Side-chain replacements in a minibinder against an HdeA/HdeB family protein

The target was an HdeA/HdeB family protein from Stappiaceae.

Target sequence: MRLAVFAVIALAAQPAFAWSETEQYDAASQLGSVIAAEGFCDMAYNQSAISAYIESTVPADDMGFASLLDTTVDIAVYNQEGMAQSQKTAHCTQMRRVAKSFGFID

Starting binder sequence: LRDLERLIERAAGRARSRRELEQIEEIFLRAIDLGMIPDAMAALPGEKVTKAEAREFVRREFDRLIREHDASQ

Predicted complex (target, then binder):
Amino acid sequence: MRLAVFAVIALAAQPAFAWSETEQYDAASQLGSVIAAEGFCDMAYNQSAISAYIESTVPADDMGFASLLDTTVDIAVYNQEGMAQSQKTAHCTQMRRVAKSFGFID
Amino acid sequence: LRDLERLIERAAGRARSRRELEQIEEIFLRAIDLGMIPDAMAALPGEKVTKAEAREFVRREFDRLIREHDASQ
């Protein structure tokens, strides 16, 4: 009686993408600034588009992004409160371009 | 420094791990370096705070918060 042993080699597929701490920080910073600008610059974002952006940008297993995002929103809100009128105009002009690029507005 | 302390405490209250505290600290240090929090540092009349002093304040606050987190484990 002979036992045939089939070695099943399951190569675990590594995630096709992972991101560095620098990429995580930059994404949280950019998104946090754009989120803080919604009300400050009189915009109204598509909430489903925000969810889609996060799902396509943040690795599904990243458990730290939300905390970083909340922190960057808080800092951005504080920074907006200190803006002079011309600073606000320049800032909101740029934030409208970024929000459109992210698909949050048309 | 009162506004900076308030922002730190608010952010740290959301952290659930030592790693999150360290990452949040980096956000504040970068924000100081980029001049994003200068108004908070100058909030008190007659008090002047350099970037180096603000960075040291942030590092000291997070050293305390990390020690408190580690002691609670």

All structures and binding outcomes here were computed, not measured.

Round 1 tried R14→I/R30→M. In the binder's first helix, R14 lay against target D70 and formed salt bridges with D70 and D74; in its second, R30 rested on target Y25. The pair made for a worse predicted binder, and the starting design remained the baseline. The variant could not be placed reliably on the target. Removing two positive charges facing an acidic surface may have hurt, but neither replacement could be singled out.

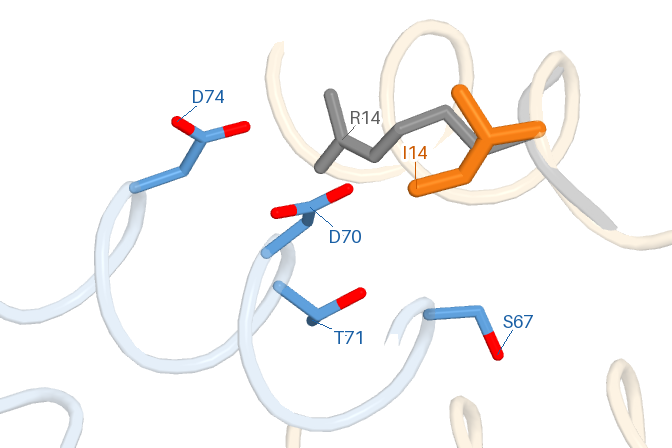
R14→I near target S67, D70, T71 and D74, with the old side chain gray, the new one orange and target residues blue. Here and below, any dashes link polar atoms that lie close in one sampled model; the description keeps to bonds found in a majority of the models.

Round 2 tried R6→M/F28→H. Binder R6, in helix 1, grazed target Y78, while F28, in helix 2, sat against target T71 and I75. The predicted affinity exceeded that of the baseline, and both replacements were carried forward. M6 had no steady contact, and H28 kept only target I75. Binder Q23 and E26 gained target Y25, binder M36 reached target I75, and binder I27 left target L68. The smaller, more polar ring may have let its neighbors settle differently, though its effect was not isolated.

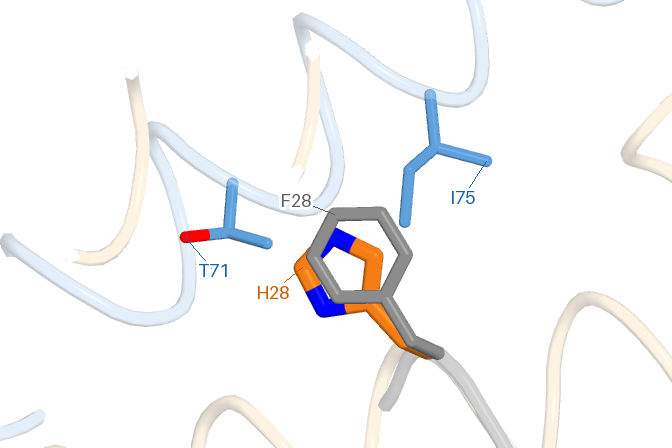
F28→H with target T71 and I75.

Round 3 tried M6→R/L44→N, restoring the original arginine and altering helix 3. Neither outgoing residue touched the target consistently. The computed verdict was beneficial, and this became the baseline. Neither new residue made steady contact either, but the binder shifted: its L7 moved from target Y78 to I75, and its I27 gained target S67 and L68. Contacts at the replaced positions did not explain the gain.

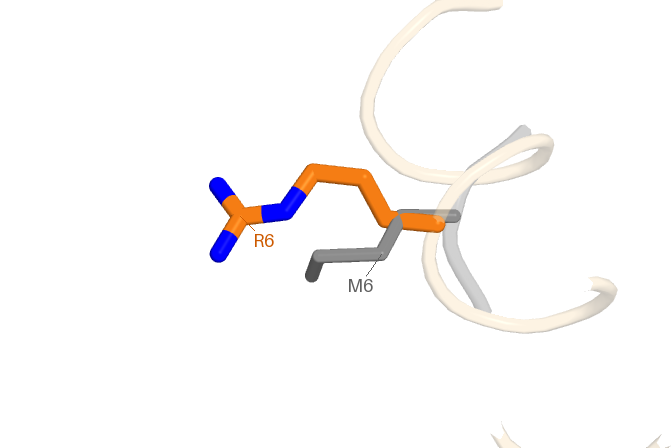
M6→R, with no target residue near enough to draw.

Round 4 tried A11→T/R30→N. Binder A11, in helix 1, just reached target T71; R30 lay against target E21 and Y25 and formed a salt bridge with E21. According to the prediction, the binder became far worse at holding the target, and the baseline stood. No dependable bound arrangement emerged. A branched threonine might have crowded position 11, or asparagine might have been too short to stand in for arginine.

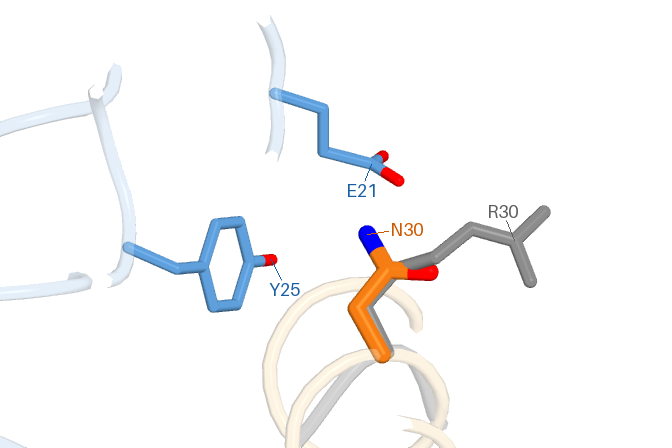
R30→N with target E21 and Y25, the variant overlaid on the earlier design's pose.

Round 5 tried L34→S alone. Binder L34, in helix 2, leaned on target Y25. The replacement was likely a wash and was not kept. Serine made no lasting contact, but the binder repositioned, bringing its Q23 and E26 onto target Y25 while its I27 left target S67 and L68. The new packing around the tyrosine may have offset the loss of leucine.

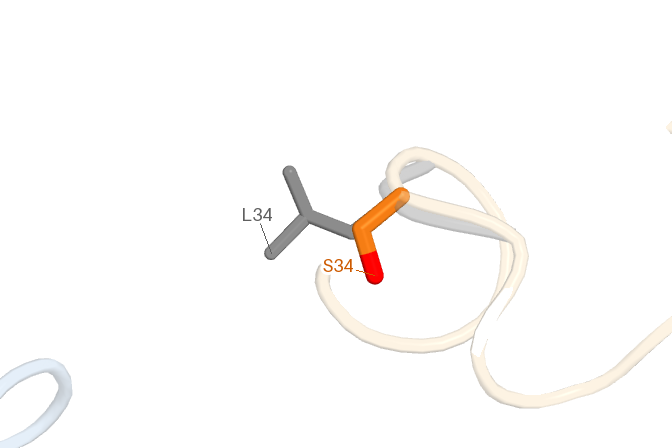
L34→S, the old binder overlaid on the new pose, with no target residue near enough to draw.

Round 6 tried Q23→K/R30→Y in helix 2. Binder Q23 skimmed target M63, G64 and S67, and R30 held target E21 and Y25. The variant was expected to bind far less avidly than the baseline and was dropped. In a shifted pose, K23 hydrogen-bonded to target Q24, Y30 only brushed target D26, and binder L34 and M36 lost target Y25. This was another loss involving R30, suggesting that a long cation suited the acidic surroundings, although a second replacement had accompanied it each time.

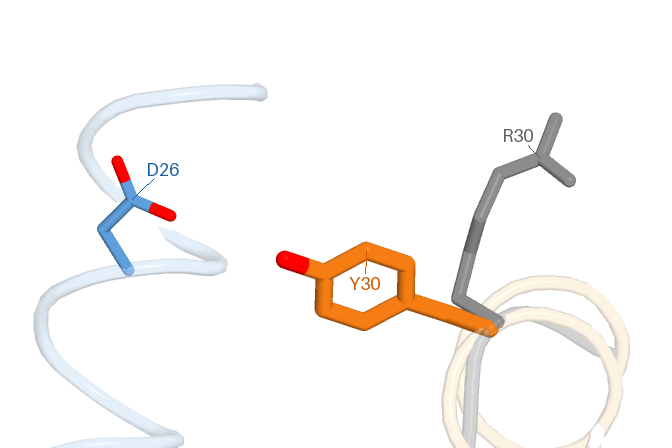
R30→Y with target D26, the old binder overlaid on the new pose.

Round 7 tried P45→T. Binder P45, in helix 3, had no stable contact with the target. The replacement made for a far better predicted binder and became the baseline. T45 itself only grazed target Y78, but the pose changed. Binder L7 returned from target I75 to Y78, binder A11 settled on target T71, and binder R19 formed a salt bridge with target E21. Proline lacks the backbone NH needed for helical hydrogen bonding, so its removal plausibly let helix 3 adopt a shape that seated the whole binder better.

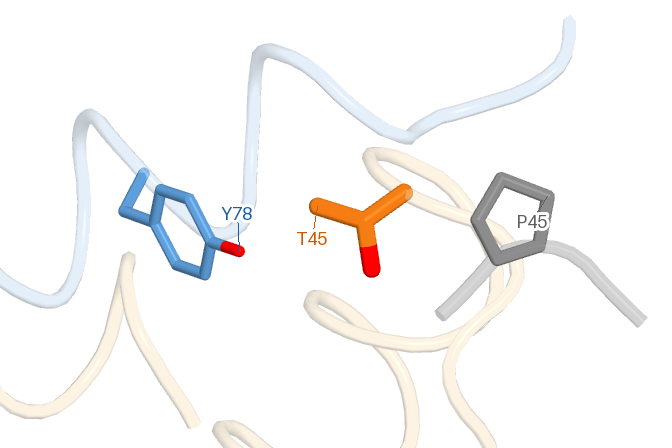
P45→T with target Y78, the old binder overlaid on the new pose.

Round 8 tried I24→L/A40→F. Binder I24, in helix 2, lightly touched target S67, L68 and T71; A40, in helix 3, nestled against target Y78 and N79. The computed affinity trailed the baseline's by a wide margin, and neither replacement was kept. The variant had no trustworthy placement. Phenylalanine may have been too large for the alanine's space, though altered branching at position 24 could also have disturbed the binder's own packing.

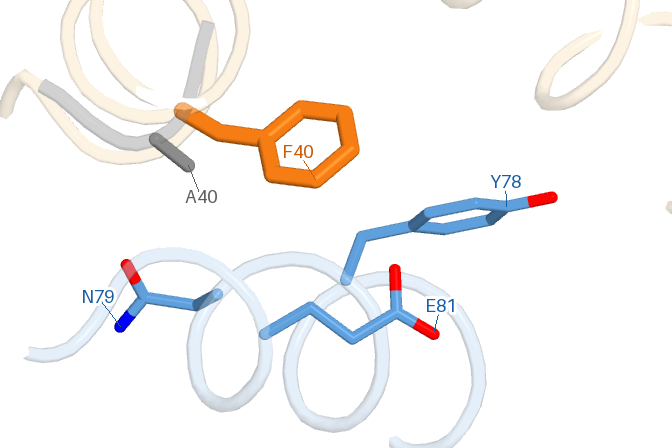
A40→F with target Y78, N79 and E81.

Round 9 tried R10→K. Binder R10, in helix 1, lay along target D74 and formed a salt bridge with it. The predicted effect was inconsequential, so arginine stayed. Lysine reproduced both interactions, suggesting that arginine's guanidinium group offered nothing special here.

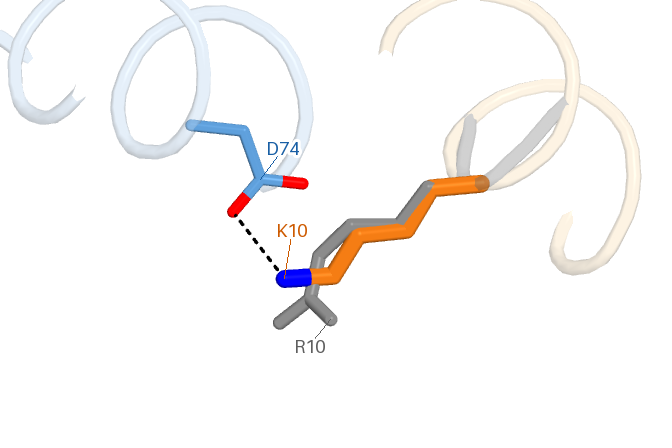
R10→K with target D74.

Round 10 tried E26→R/N44→A. Binder E26, in helix 2, rested on target Y25. In this baseline, N44 hydrogen-bonded to the backbone of target Y78 and G82 and lay against target Y78 and E81. The prediction had the binder holding the target much less well, and the pair was rejected. R26 formed a salt bridge with target E21, A44 made no steady contact, and binder A40 lost target N79. Losing the amide's hydrogen bonds was a plausible cause, but could not be separated from the charge reversal at position 26.

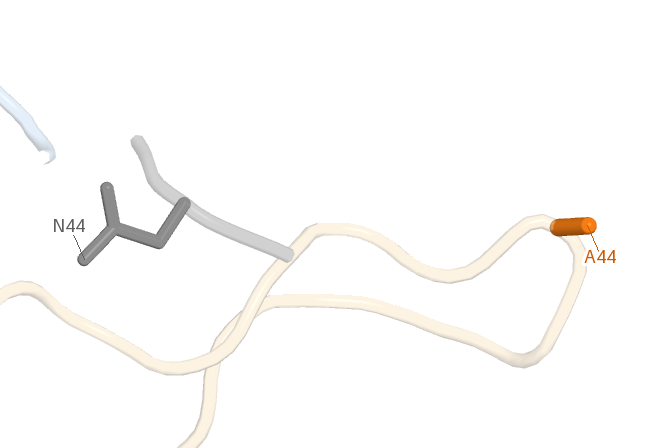
N44→A, the old binder overlaid on the new pose, with no target residue near enough to draw.

Round 11 tried R10→E/E20→K. Binder R10 paired with target D74, while E20, in helix 2, skimmed target M63 and S67. The combination was likely a large setback, and the baseline stood. E10 put a negative charge beside target D74, K20 only grazed target S67, and binder Q23 lost target L68. Repulsion between the carboxylates may have contributed, as may the loss of E20.

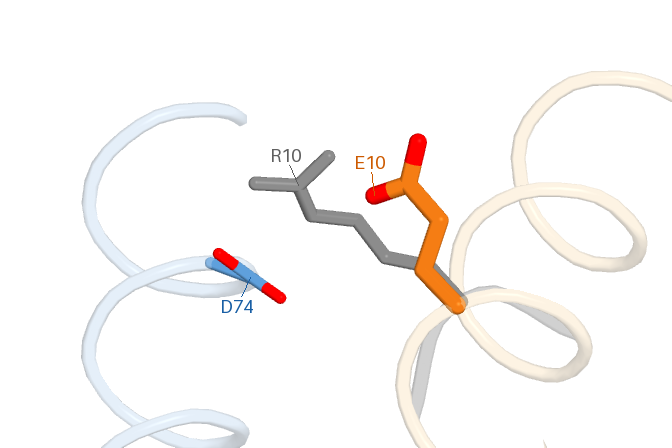
R10→E with target D74.

Round 12 tried L7→M/E20→R. Binder L7, in helix 1, sat against target D74 and Y78; E20 lay at the fringe, by target M63 and S67. The variant was expected to bind much less avidly than the baseline and was set aside. M7 kept only target Y78, and R20 hydrogen-bonded to target S67. The binder shifted, separating its A11, R14 and R19 from their packing on target T71, packing on D70 and salt bridge with E21, respectively. The new contacts apparently did not repay those losses.

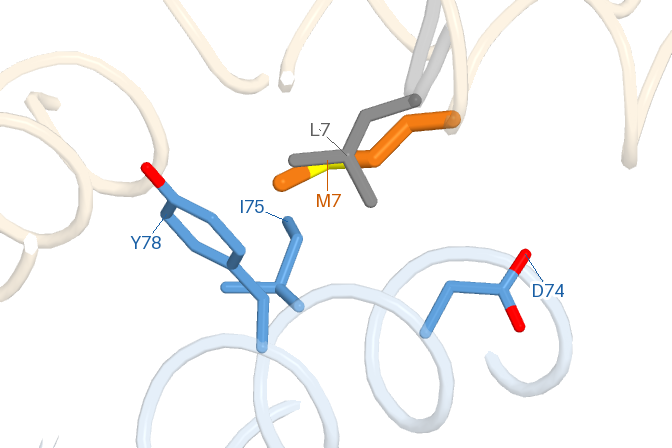
L7→M with target D74, I75 and Y78.

Round 13 tried E20→Y/M41→I. Binder E20 made glancing contact with target M63 and S67, and M41, in helix 3, pressed on target Y78. The pair made for a far worse modelled binder and was not kept. Y20 only brushed target S67 and D70, I41 scarcely reached target Y78, and binder Q23 lost target Q24, Y25 and L68. The shorter isoleucine may have lacked methionine's reach, or the change at position 20 may have unsettled helix 2.

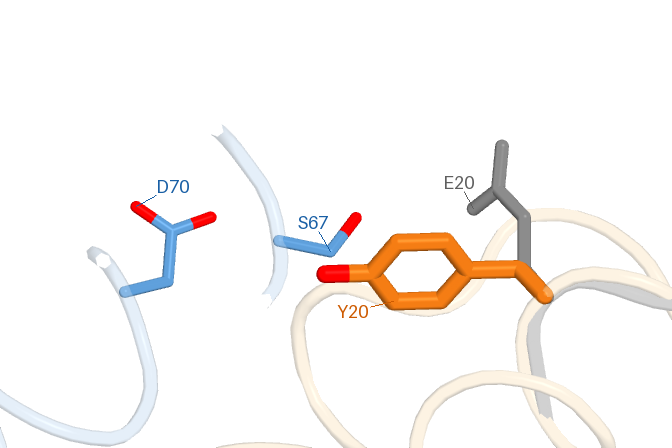
E20→Y with target S67 and D70, the old binder overlaid on the new pose.

Round 14 tried R19→K/I27→T in helix 2. Binder R19 formed a salt bridge with target E21, and I27 sat among target Y25, T71 and T72. The predicted affinity fell far short of the baseline's, and the variant was dropped. K19 found no steady partner, while T27 lay against target S67, L68 and T71 and hydrogen-bonded to T71. The pose moved, and helix 1 lost interactions with target D70, T71 and D74. A smaller, polar residue may have been poorly suited to spanning the two target helices, though the lost bridge to E21 could also have mattered.

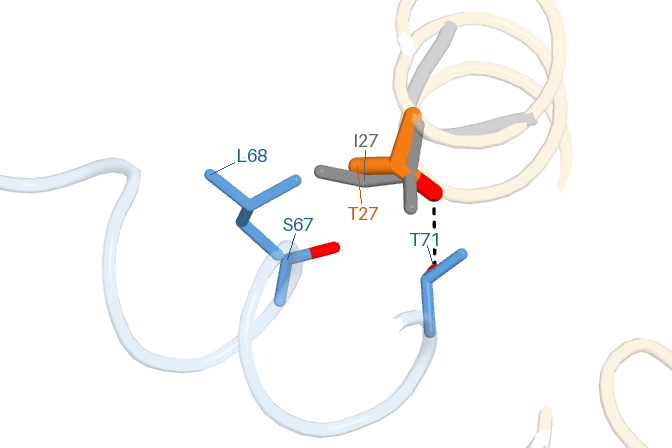
I27→T with target S67, L68 and T71, the old binder overlaid on the new pose.

Round 15 tried E20→M/A40→F. Binder E20 grazed target M63 and S67, and A40 fitted against target Y78 and N79. The computed verdict was strongly detrimental, leaving the baseline in place. M20 rested on target S67, and F40 spread across target Y78, N79, E81 and G82. However, binder Q23, I37 and M41 lost target L68, I75 and Y78, respectively. The bulky ring may have propped helix 3 away from the surface, consistent with round 8, although neither round tested it alone.

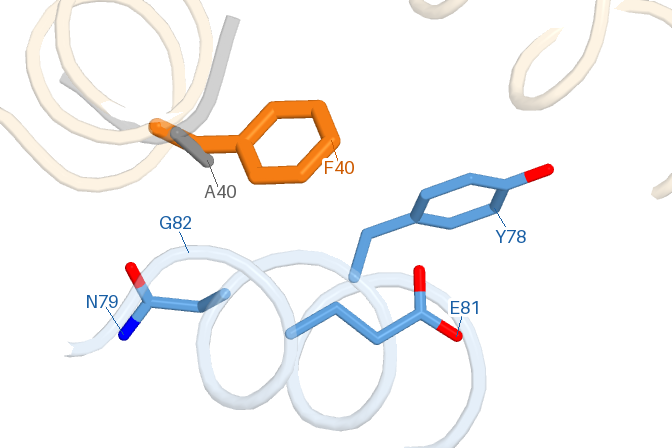
A40→F with target Y78, N79, E81 and G82.

Round 16 tried R19→P/A43→V. Binder R19 paired with target E21, and A43, in helix 3, lay on target G82. According to the prediction, the binder became worse at holding the target, and the pair was discarded. P19 had no steady contact, V43 still met target G82, and binder A40 lost target N79. The missing salt bridge, proline's backbone constraint or valine's extra bulk could each have been responsible.

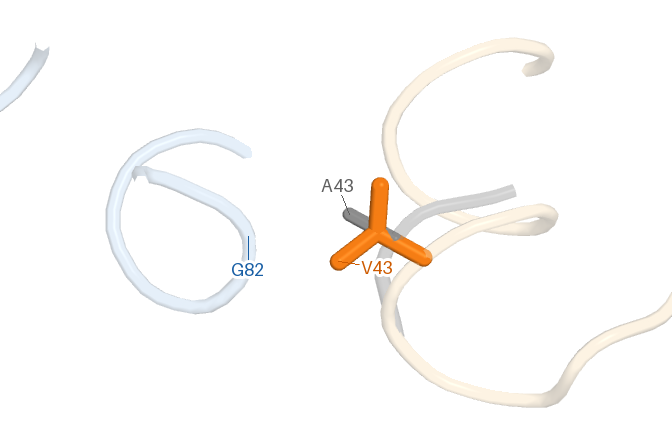
A43→V with target G82.

Round 17 tried R14→Q. Binder R14 lay against target D70 and formed a salt bridge with target D74. The replacement was predicted to be a wash, and arginine was retained. Glutamine only skimmed target S67 and D70. The bridge therefore seemed dispensable in this baseline, perhaps because binder R10 also paired with target D74.

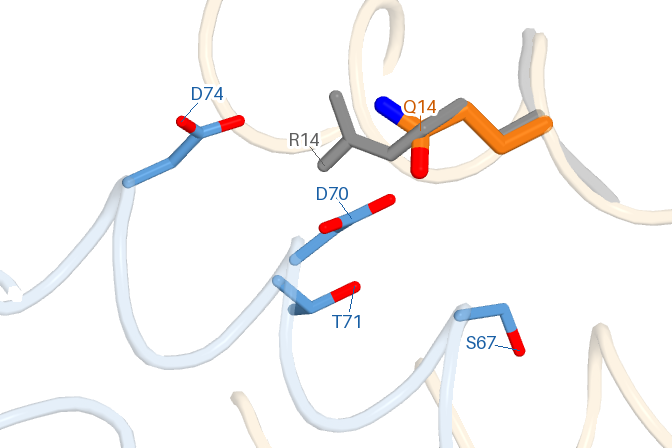
R14→Q with target S67, D70, T71 and D74.

Round 18 tried R10→M. Binder R10 had both packing contact and a salt bridge with target D74. The variant was expected to bind about as avidly as the baseline and was not adopted. Methionine preserved the packing without the charge. Together with rounds 9 and 11, this suggested that position 10 accepted a long side chain, positive or neutral, while an acidic one remained suspect.

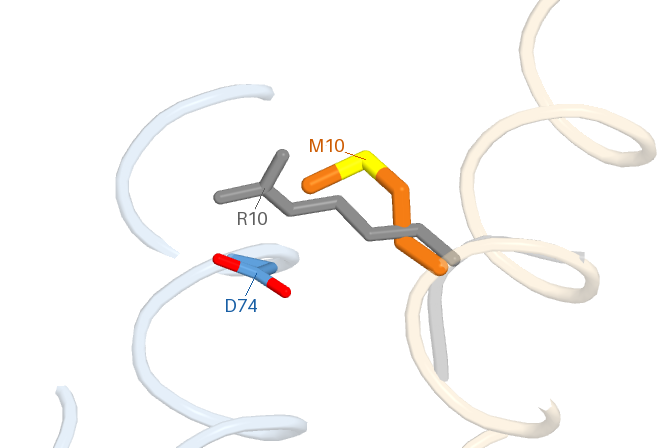
R10→M with target D74.

The best design overall came from round 7 and carried F28→H/L44→N/P45→T. It was predicted to bind far better than the starting design, with a confidently modelled interface.

Final binder sequence: LRDLERLIERAAGRARSRRELEQIEEIHLRAIDLGMIPDAMAANTGEKVTKAEAREFVRREFDRLIREHDASQ

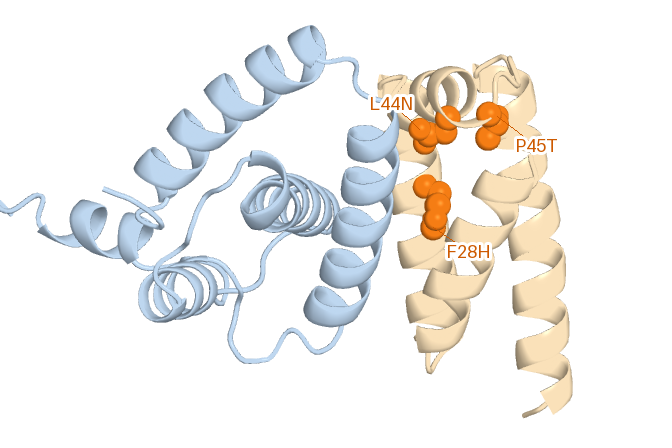
The whole final complex, with the target pale blue, the binder pale orange and side chains that differ from the start as orange spheres.

The predictions favored a binder that laid three helices across target Y25 and the stretch from T71 to G82. In helix 3, the clearest preference was threonine over proline at position 45, the only gain traced to a single replacement and probably an effect on helix shape. The favored design also had small alanines at 40 and 43 against target Y78, N79 and G82, a long, flexible M41 on target Y78, and the N44 amide hydrogen-bonded to the target backbone.

In helix 2, the predictions favored hydrophobic I27 among target Y25, T71 and T72, with H28 and A31 on target I75. Arginines at binder positions 19 and 30 paired with target E21 and D26, and binder Q23 hydrogen-bonded to target Q24. In helix 1, binder D3 and L7 met target Y78, and the small A11 met target T71. Either of the salt bridges from binder positions 10 and 14 could be given up individually at little predicted cost.

The predictions disfavored an aromatic ring at binder position 40, an acid at 10, threonine at 27, alanine at 44, and replacement of R19 or R30. Every variant lacking binder E20 also fared far worse, which its faint target contacts did not explain. All these cautions came from paired replacements, so blame for any single position remained an inference. Several of those variants gained a hydrogen bond, a salt bridge or broader packing and still lost predicted affinity, so a new contact had to be weighed against those it displaced.